A minibinder against a Flavobacterium lipocalin-like protein

A phenylalanine stands out on one strand of the target, a lipocalin-like domain-containing protein from Flavobacterium. It belongs to a patch of nonpolar side chains in a site otherwise rich in tyrosines and acidic residues. The binder is a helical miniprotein of 71 residues.

Target sequence: MKHKFLALGLAGLFMTSCSSDDDNSNNVNMSLLTTKKWYYVSDRVNGETIPYEDHETCGKDYVEFTTTGTVSHVDVWNCNGNTPETETIPGTYNVTGKNIVINMAGFTLGANVKRLTSETLVLESQYDYDEDGTPETVTQTYTSQP

Starting binder: GMTEKQKKLLEELFNEILVVGRPASSLSPRMKRNSKEMLAFAEDVLENDPEVSEAMRAVLRRVVRYLRRLQ

Predicted structure:
């Protein structure tokens, strides 16, 4: 009885932990996406990773998604002493499968959610940086850790 | 207002600043070549065009702050 119960519990624990924490589904985990501030970390294009360098000492820049379909890009552009001065660019977003479409200030931006965990968001998009008619894959990495 | 060239350049800056999050020192060569023109454009719209949406004004203010780092 005890060995049967322990074996079932361990197997269930492994399956539950692997399934619940892994973003391998065909859909974005909306509770992870919408409950965090996503601070800029770096981008990667053409094999080069470039760190985000525009954070202020009094506060960091981030993107935030709501459950009501709004998205905000928050820029901490100045420190008044230790008080951050911020500006928010508002927008809307829609998620279909793993794709996010953002509408902001009359622009439409599309990306694929490459990775989403409790600490990390990675977006992937296509953009023609070198104007050769062939878009490059760009990845953006964000952290939920301030 | 906005010419087709200015609209395209602004859309590209918006992608580089907001989607990519690229620092000003790492802007693409095309954006660097056009940065003085785009800065002057953004400043002119902010000062002289009352019909631009508040969301676009916020974008333009961020573009101005961003491009001034190159100057």

All structures and binding outcomes here are computed, reflecting the predicted quality of the interface without support from experiment.

The phenylalanine is the target's Phe107. The binder's first helix lies across it and continues toward target Tyr127 and Gln140, while its third helix presents arginines to target Asp54, Asp75 and Glu87. Each mutant is made from the current lead, the best design so far, and compared with it.

In the starting binder, glutamine in place of Gly1 is predicted to leave binding about the same. Neither residue makes steady contact with the target from this end of the chain, and glycine stays.

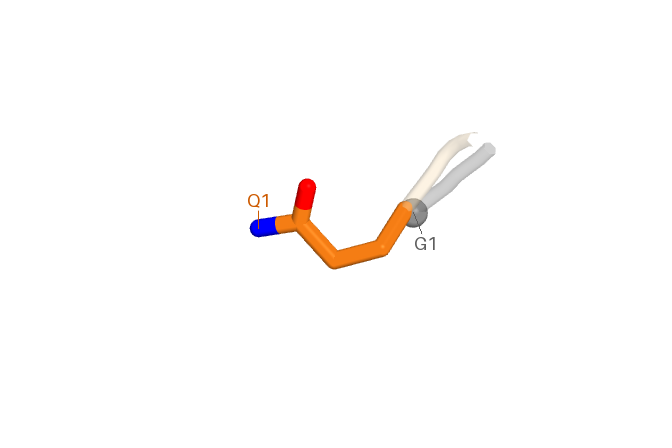
Glutamine in place of Gly1, with no target residue near enough to draw; close-ups show the old side chain in gray, the new in orange and target residues in blue. Here and below, any dashes link polar atoms that lie close in one sampled model; some don't hold up in repeat predictions, and the text doesn't count them.

For leucine in place of Arg61, the model expects binding to fall. This third-helix arginine rests against target Glu87 and forms a salt bridge with it. Leucine still touches the glutamate but cannot pair with its charge, which probably explains the loss.

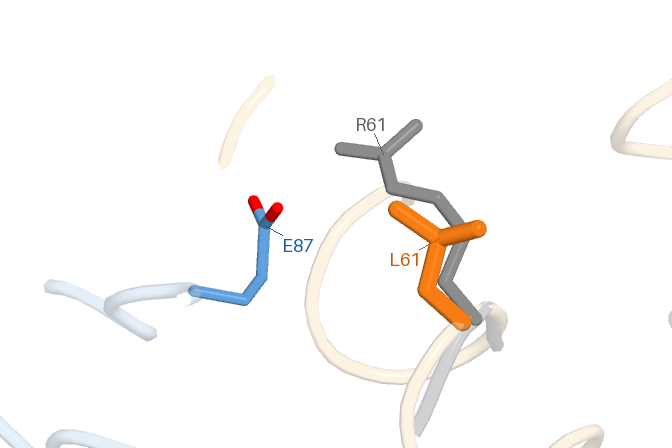
Leucine in place of Arg61, beside target Glu87.

With the current lead as the baseline, isoleucine in place of Leu18 raises predicted affinity. Both residues sit in the first helix against target His73 and Ile89, with a backbone hydrogen bond to target Tyr40. The fit may be subtly better, but the unchanged contacts do not explain the gain. This mutant becomes the current lead.

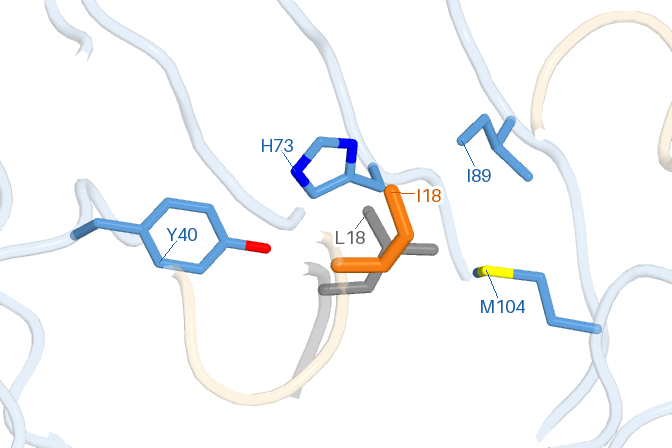
Isoleucine in place of Leu18, among target Tyr40, His73, Ile89 and Met104.

Lysine in place of Glu11, together with alanine in place of Val20, is modelled as an affinity-reducing change. Both lie in the first helix. Position 11 still meets target Phe107, but where valine fits against target Asp43, Tyr127 and Val138, alanine only grazes Asp43 and Gln140. The binder's Val19 also loses its backbone hydrogen bond to target Tyr142. Lost bulk at position 20 is a plausible cause, though the charge reversal may contribute.

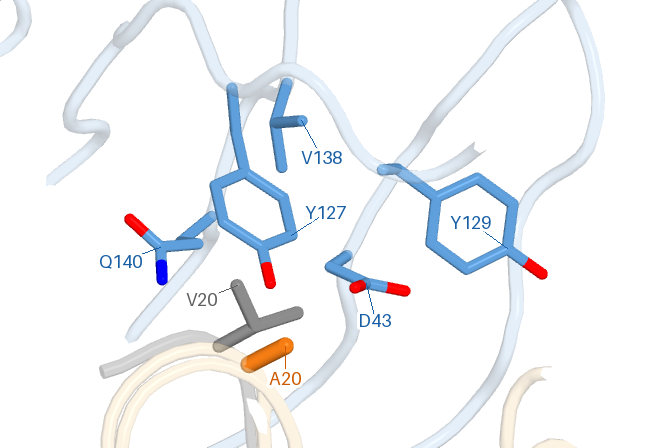
Alanine in place of Val20, with target Asp43, Tyr127, Tyr129, Val138 and Gln140.

In this binder, phenylalanine in place of Ile18 does not appreciably alter predicted binding. The ring keeps contact with target His73 and Ile89 and reaches Met104, but the backbone bond to target Tyr40 disappears. Nearby, binder Arg22 trades its salt bridge with target Asp43 for a hydrogen bond to the backbone of target Tyr129. Gains and losses appear to cancel, and isoleucine stays.

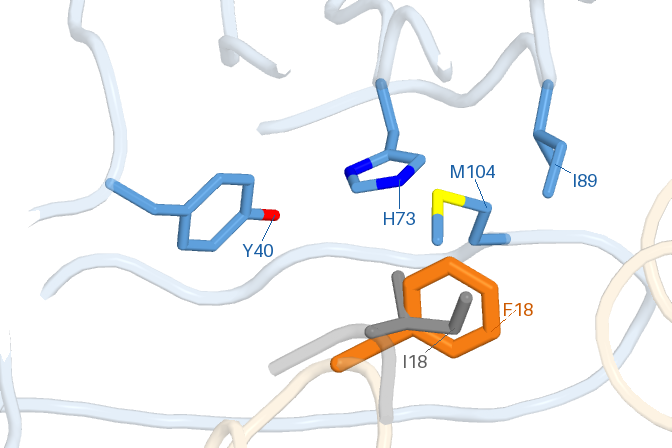
Phenylalanine in place of Ile18, among target Tyr40, His73, Ile89 and Met104.

For glutamine in place of Arg65, binding is expected to fall. From the third helix, arginine bridges target Asp75 and Glu87 while lying against Trp77. Glutamine keeps only the tryptophan contact, and the binder shifts on the target. The positive charge seems to help hold it in position.

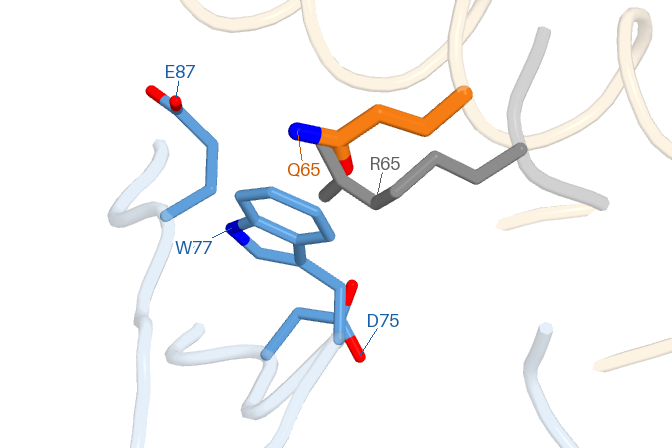
Glutamine in place of Arg65, with target Asp75, Trp77 and Glu87.

Relative to the current lead, valine in place of Ser25 with asparagine in place of Val59 sharply lowers predicted affinity. In the lead, loop residue Ser25 just brushes target Glu53, and Val59 in the third helix rests on target Ile89. The mutant cannot be placed reliably, so its contacts are unknown. A polar amide would suit that nonpolar partner poorly, but either replacement could be responsible.

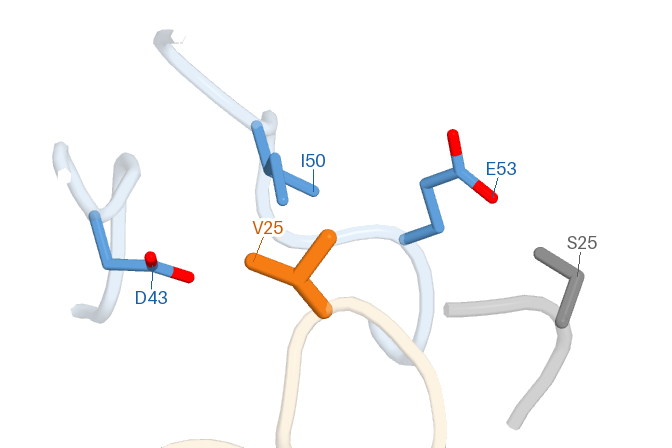
Valine in place of Ser25, laid onto the earlier design's pose, with target Asp43, Ile50 and Glu53.

In the modelled complex, lysine in place of Arg65 is an affinity-neutral change. Lysine keeps the salt bridge to target Asp75 while giving up Glu87 and Trp77, and binder Glu12 gains contact with target Tyr127. Set beside the glutamine mutant, this suggests that a positive charge near Asp75 is the main requirement. The lead retains arginine.

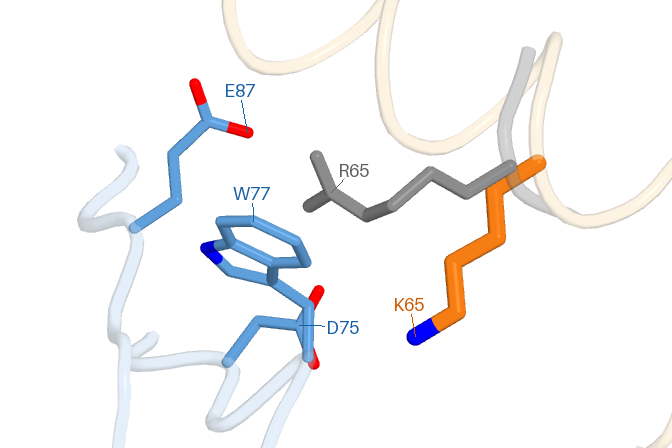
Lysine in place of Arg65, with target Asp75, Trp77 and Glu87.

Phenylalanine in place of Leu10 reduces this binder's predicted binding. Either side chain reaches from the first helix to target Phe107, so the contacts leave the loss unexplained. An aromatic partner on the target does not necessarily call for another ring.

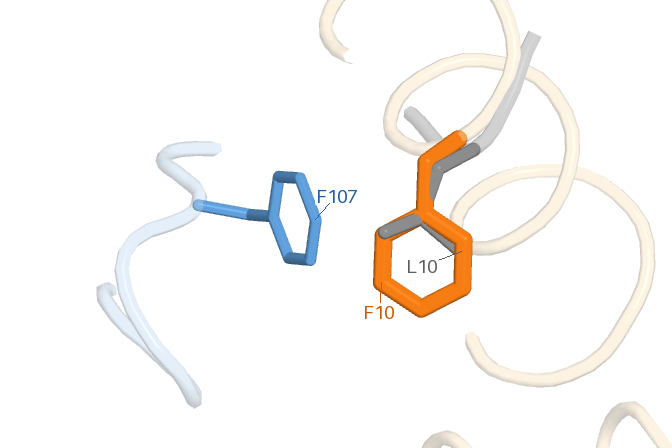
Phenylalanine in place of Leu10, beside target Phe107.

For alanine in place of Arg62, the model expects weaker binding. This third-helix arginine forms salt bridges with target Asp54, Asp61 and Asp75 and a hydrogen bond with Tyr52. Alanine makes only glancing contact with target Ile89, presumably leaving the acidic cluster short of a countercharge.

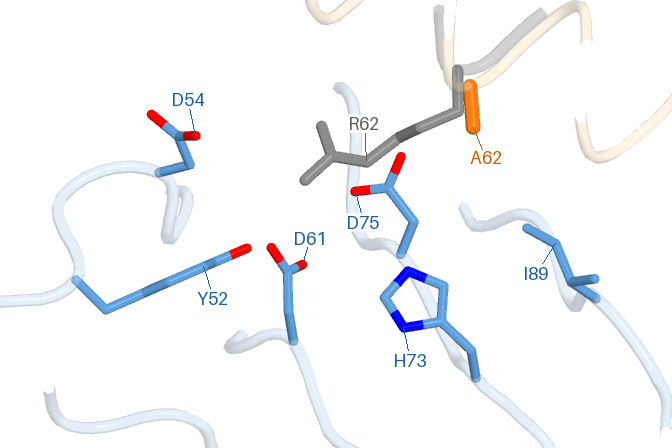
Alanine in place of Arg62, with target Tyr52, Asp54, Asp61, Asp75 and Ile89.

Against the current lead, phenylalanine in place of Ile18 with serine in place of Val19 lowers computed affinity. Position 18 again loses its backbone bond to target Tyr40. Next to it in the first helix, serine gives up valine's contact with target Leu109, and its backbone bonds to target Gln140 instead of Tyr142. Since the phenylalanine alone is about neutral, the loss points to serine, by itself or in combination with the ring.

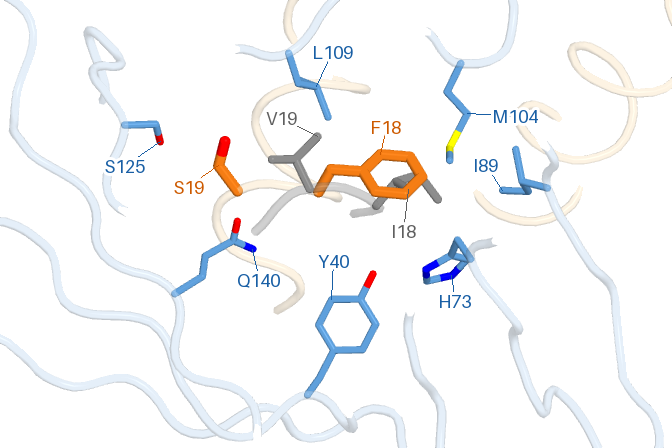
Phenylalanine in place of Ile18 and serine in place of Val19, with target Tyr40, His73, Ile89, Leu109 and Gln140.

Proline in place of Val20, combined with asparagine in place of Arg65, is predicted to be strongly affinity-reducing. Proline leaves valine's partners for target Leu109 and a backbone bond to Tyr142, while binder Ile18 loses hold of target Tyr40 and Ile89. Asparagine scarcely reaches target Asp75 and Trp77 and forms no salt bridge. Both contact helices are affected, and the cost cannot be divided between the replacements.

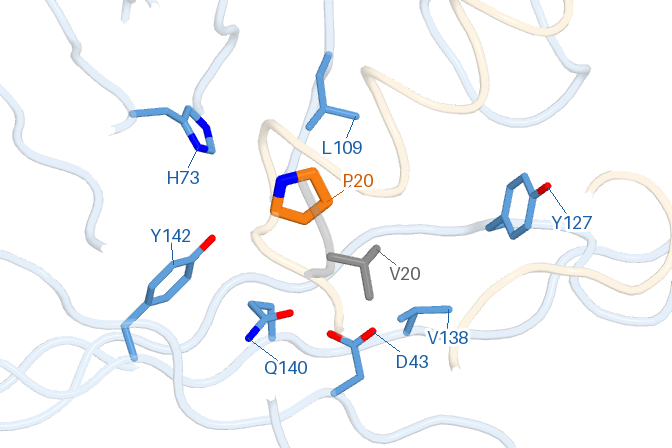
Proline in place of Val20, with target Asp43, Leu109, Tyr127, Val138 and Tyr142.

In this binder, lysine in place of Arg62 boosts predicted binding. Lysine keeps the salt bridges to target Asp54 and Asp75, although the links to Asp61 and Tyr52 go. Elsewhere, binder Glu12, Arg22 and Arg30 gain contacts with target Tyr127, Asp43 and Glu131, respectively. A slimmer cation may satisfy the acidic cluster while letting the rest of the binder settle. This mutant becomes the current lead, carrying Ile18 and Lys62.

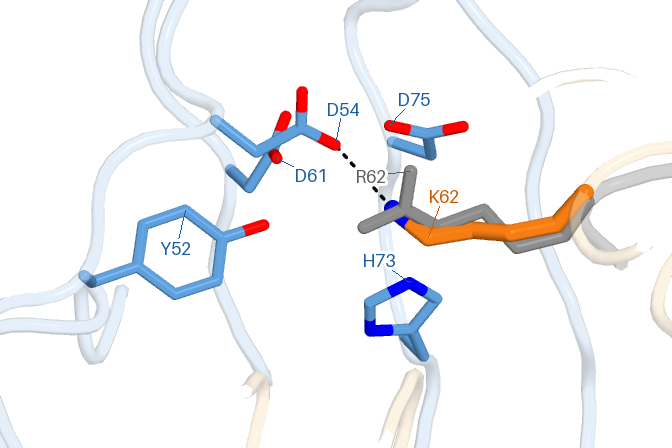
Lysine in place of Arg62, with target Tyr52, Asp54, Asp61, His73 and Asp75.

For aspartate in place of Glu16, the model expects binding to hold. The shorter acid, in the first helix, keeps the hydrogen bond to target Tyr127 but no longer touches Tyr129. Neighboring contacts rearrange with no clear net benefit, and glutamate stays.

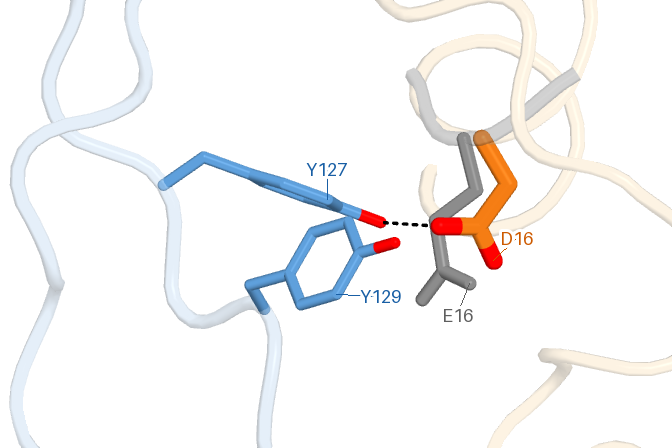
Aspartate in place of Glu16, beside target Tyr127 and Tyr129.

With the current lead as the baseline, glutamate in place of Leu10 and alanine in place of Arg65 greatly lower predicted affinity. No dependable arrangement of the complex emerges. Judging from the lead, the pair would put a charge against target Phe107 and remove the salt bridges to target Asp75 and Glu87. Either could be costly.

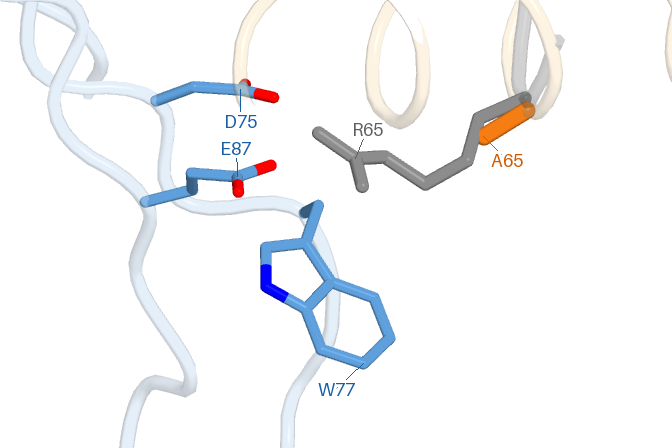
Alanine in place of Arg65, laid onto the earlier design's pose, with target Asp75, Trp77 and Glu87.

Arginine in place of Val19 is computed to be an affinity-reducing change. It still touches target Leu109 and adds a hydrogen bond to Ser125, but of valine's backbone bonds to target Gln140 and Tyr142, only the former survives. Binder Glu12, Ser28 and Arg30 also lose contacts. Together with the serine mutant, this suggests a preference for a compact nonpolar side chain.

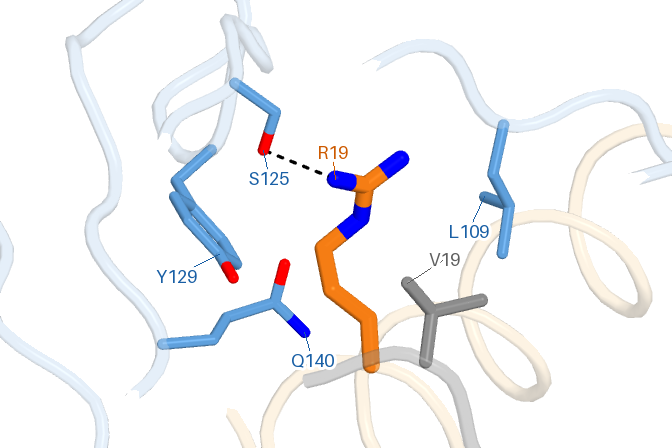
Arginine in place of Val19, with target Leu109, Ser125, Tyr129 and Gln140.

In this binder, phenylalanine in place of Asn15 with glutamine in place of Tyr66 strengthens predicted binding. In the first helix, phenylalanine meets target Tyr127 as asparagine does, but offers a broader nonpolar face. In the third, glutamine forms a hydrogen bond to target Asp54, where tyrosine has no steady partner. Binder Arg30 also gains a hydrogen bond to target Tyr127. Either replacement may supply the benefit, and both pass into the current lead.

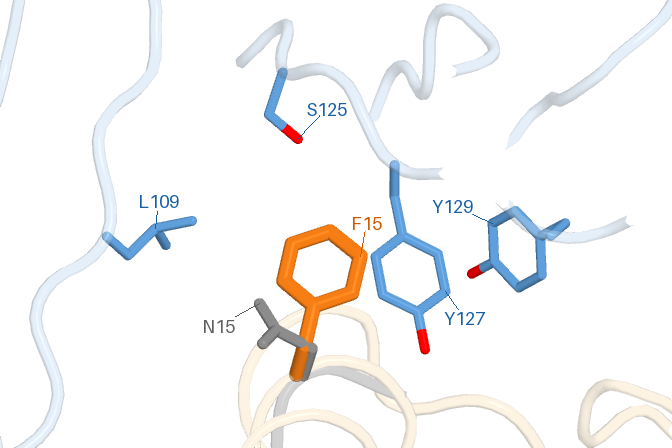
Phenylalanine in place of Asn15, with target Leu109, Ser125, Tyr127 and Tyr129.

For proline in place of Arg65, the model expects binding to fall. The lead's arginine pairs with target Asp75 and leans on Trp77, whereas proline makes no lasting contact. Loss of the charge is again a likely cause, and proline, lacking a backbone amide hydrogen, may also unsettle the helix. Arginine stays.

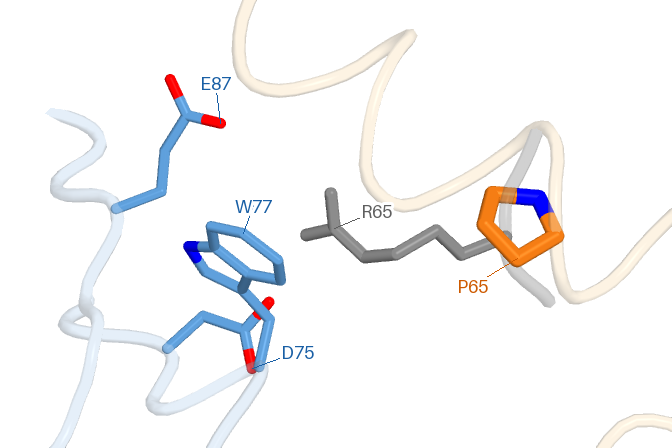
Proline in place of Arg65, with target Asp75, Trp77 and Glu87.

The best design overall carries phenylalanine in place of Asn15, isoleucine in place of Leu18, lysine in place of Arg62 and glutamine in place of Tyr66. Its predicted binding is far better than that of the starting binder, and its interface is modelled with confidence.

Final binder: GMTEKQKKLLEELFFEIIVVGRPASSLSPRMKRNSKEMLAFAEDVLENDPEVSEAMRAVLRKVVRQLRRLQ

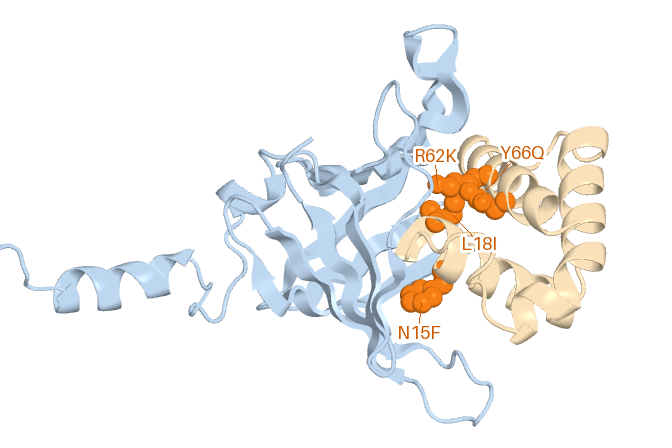
The whole final complex, with the target in pale blue, the binder in pale orange and the side chains that differ from the start as orange spheres.

The predictions favor a binder that meets the target's acidic surface with positive charges along its third helix: arginine at position 61 for target Glu87, and lysine at 62 with either arginine or lysine at 65 for target Asp75. Along the first helix they favor nonpolar side chains of suitable size: leucine at 10 against target Phe107, isoleucine or phenylalanine at 18 against target His73 and Ile89, and valine at 19 against target Leu109. Phenylalanine at 15 and glutamine at 66 are favored as a pair, and the case for keeping valine at 20 and 59 likewise rests on double mutants.

The predictions disfavor uncharged residues at binder positions 61, 62 and 65, a bulkier ring at 10, and polar or long charged side chains at 19. The largest predicted losses come from double mutants that include either a polar residue at 59 or the removal of the charge at 65 alongside a change in the first helix, so the safer course is to preserve the nonpolar contacts and the salt bridges together.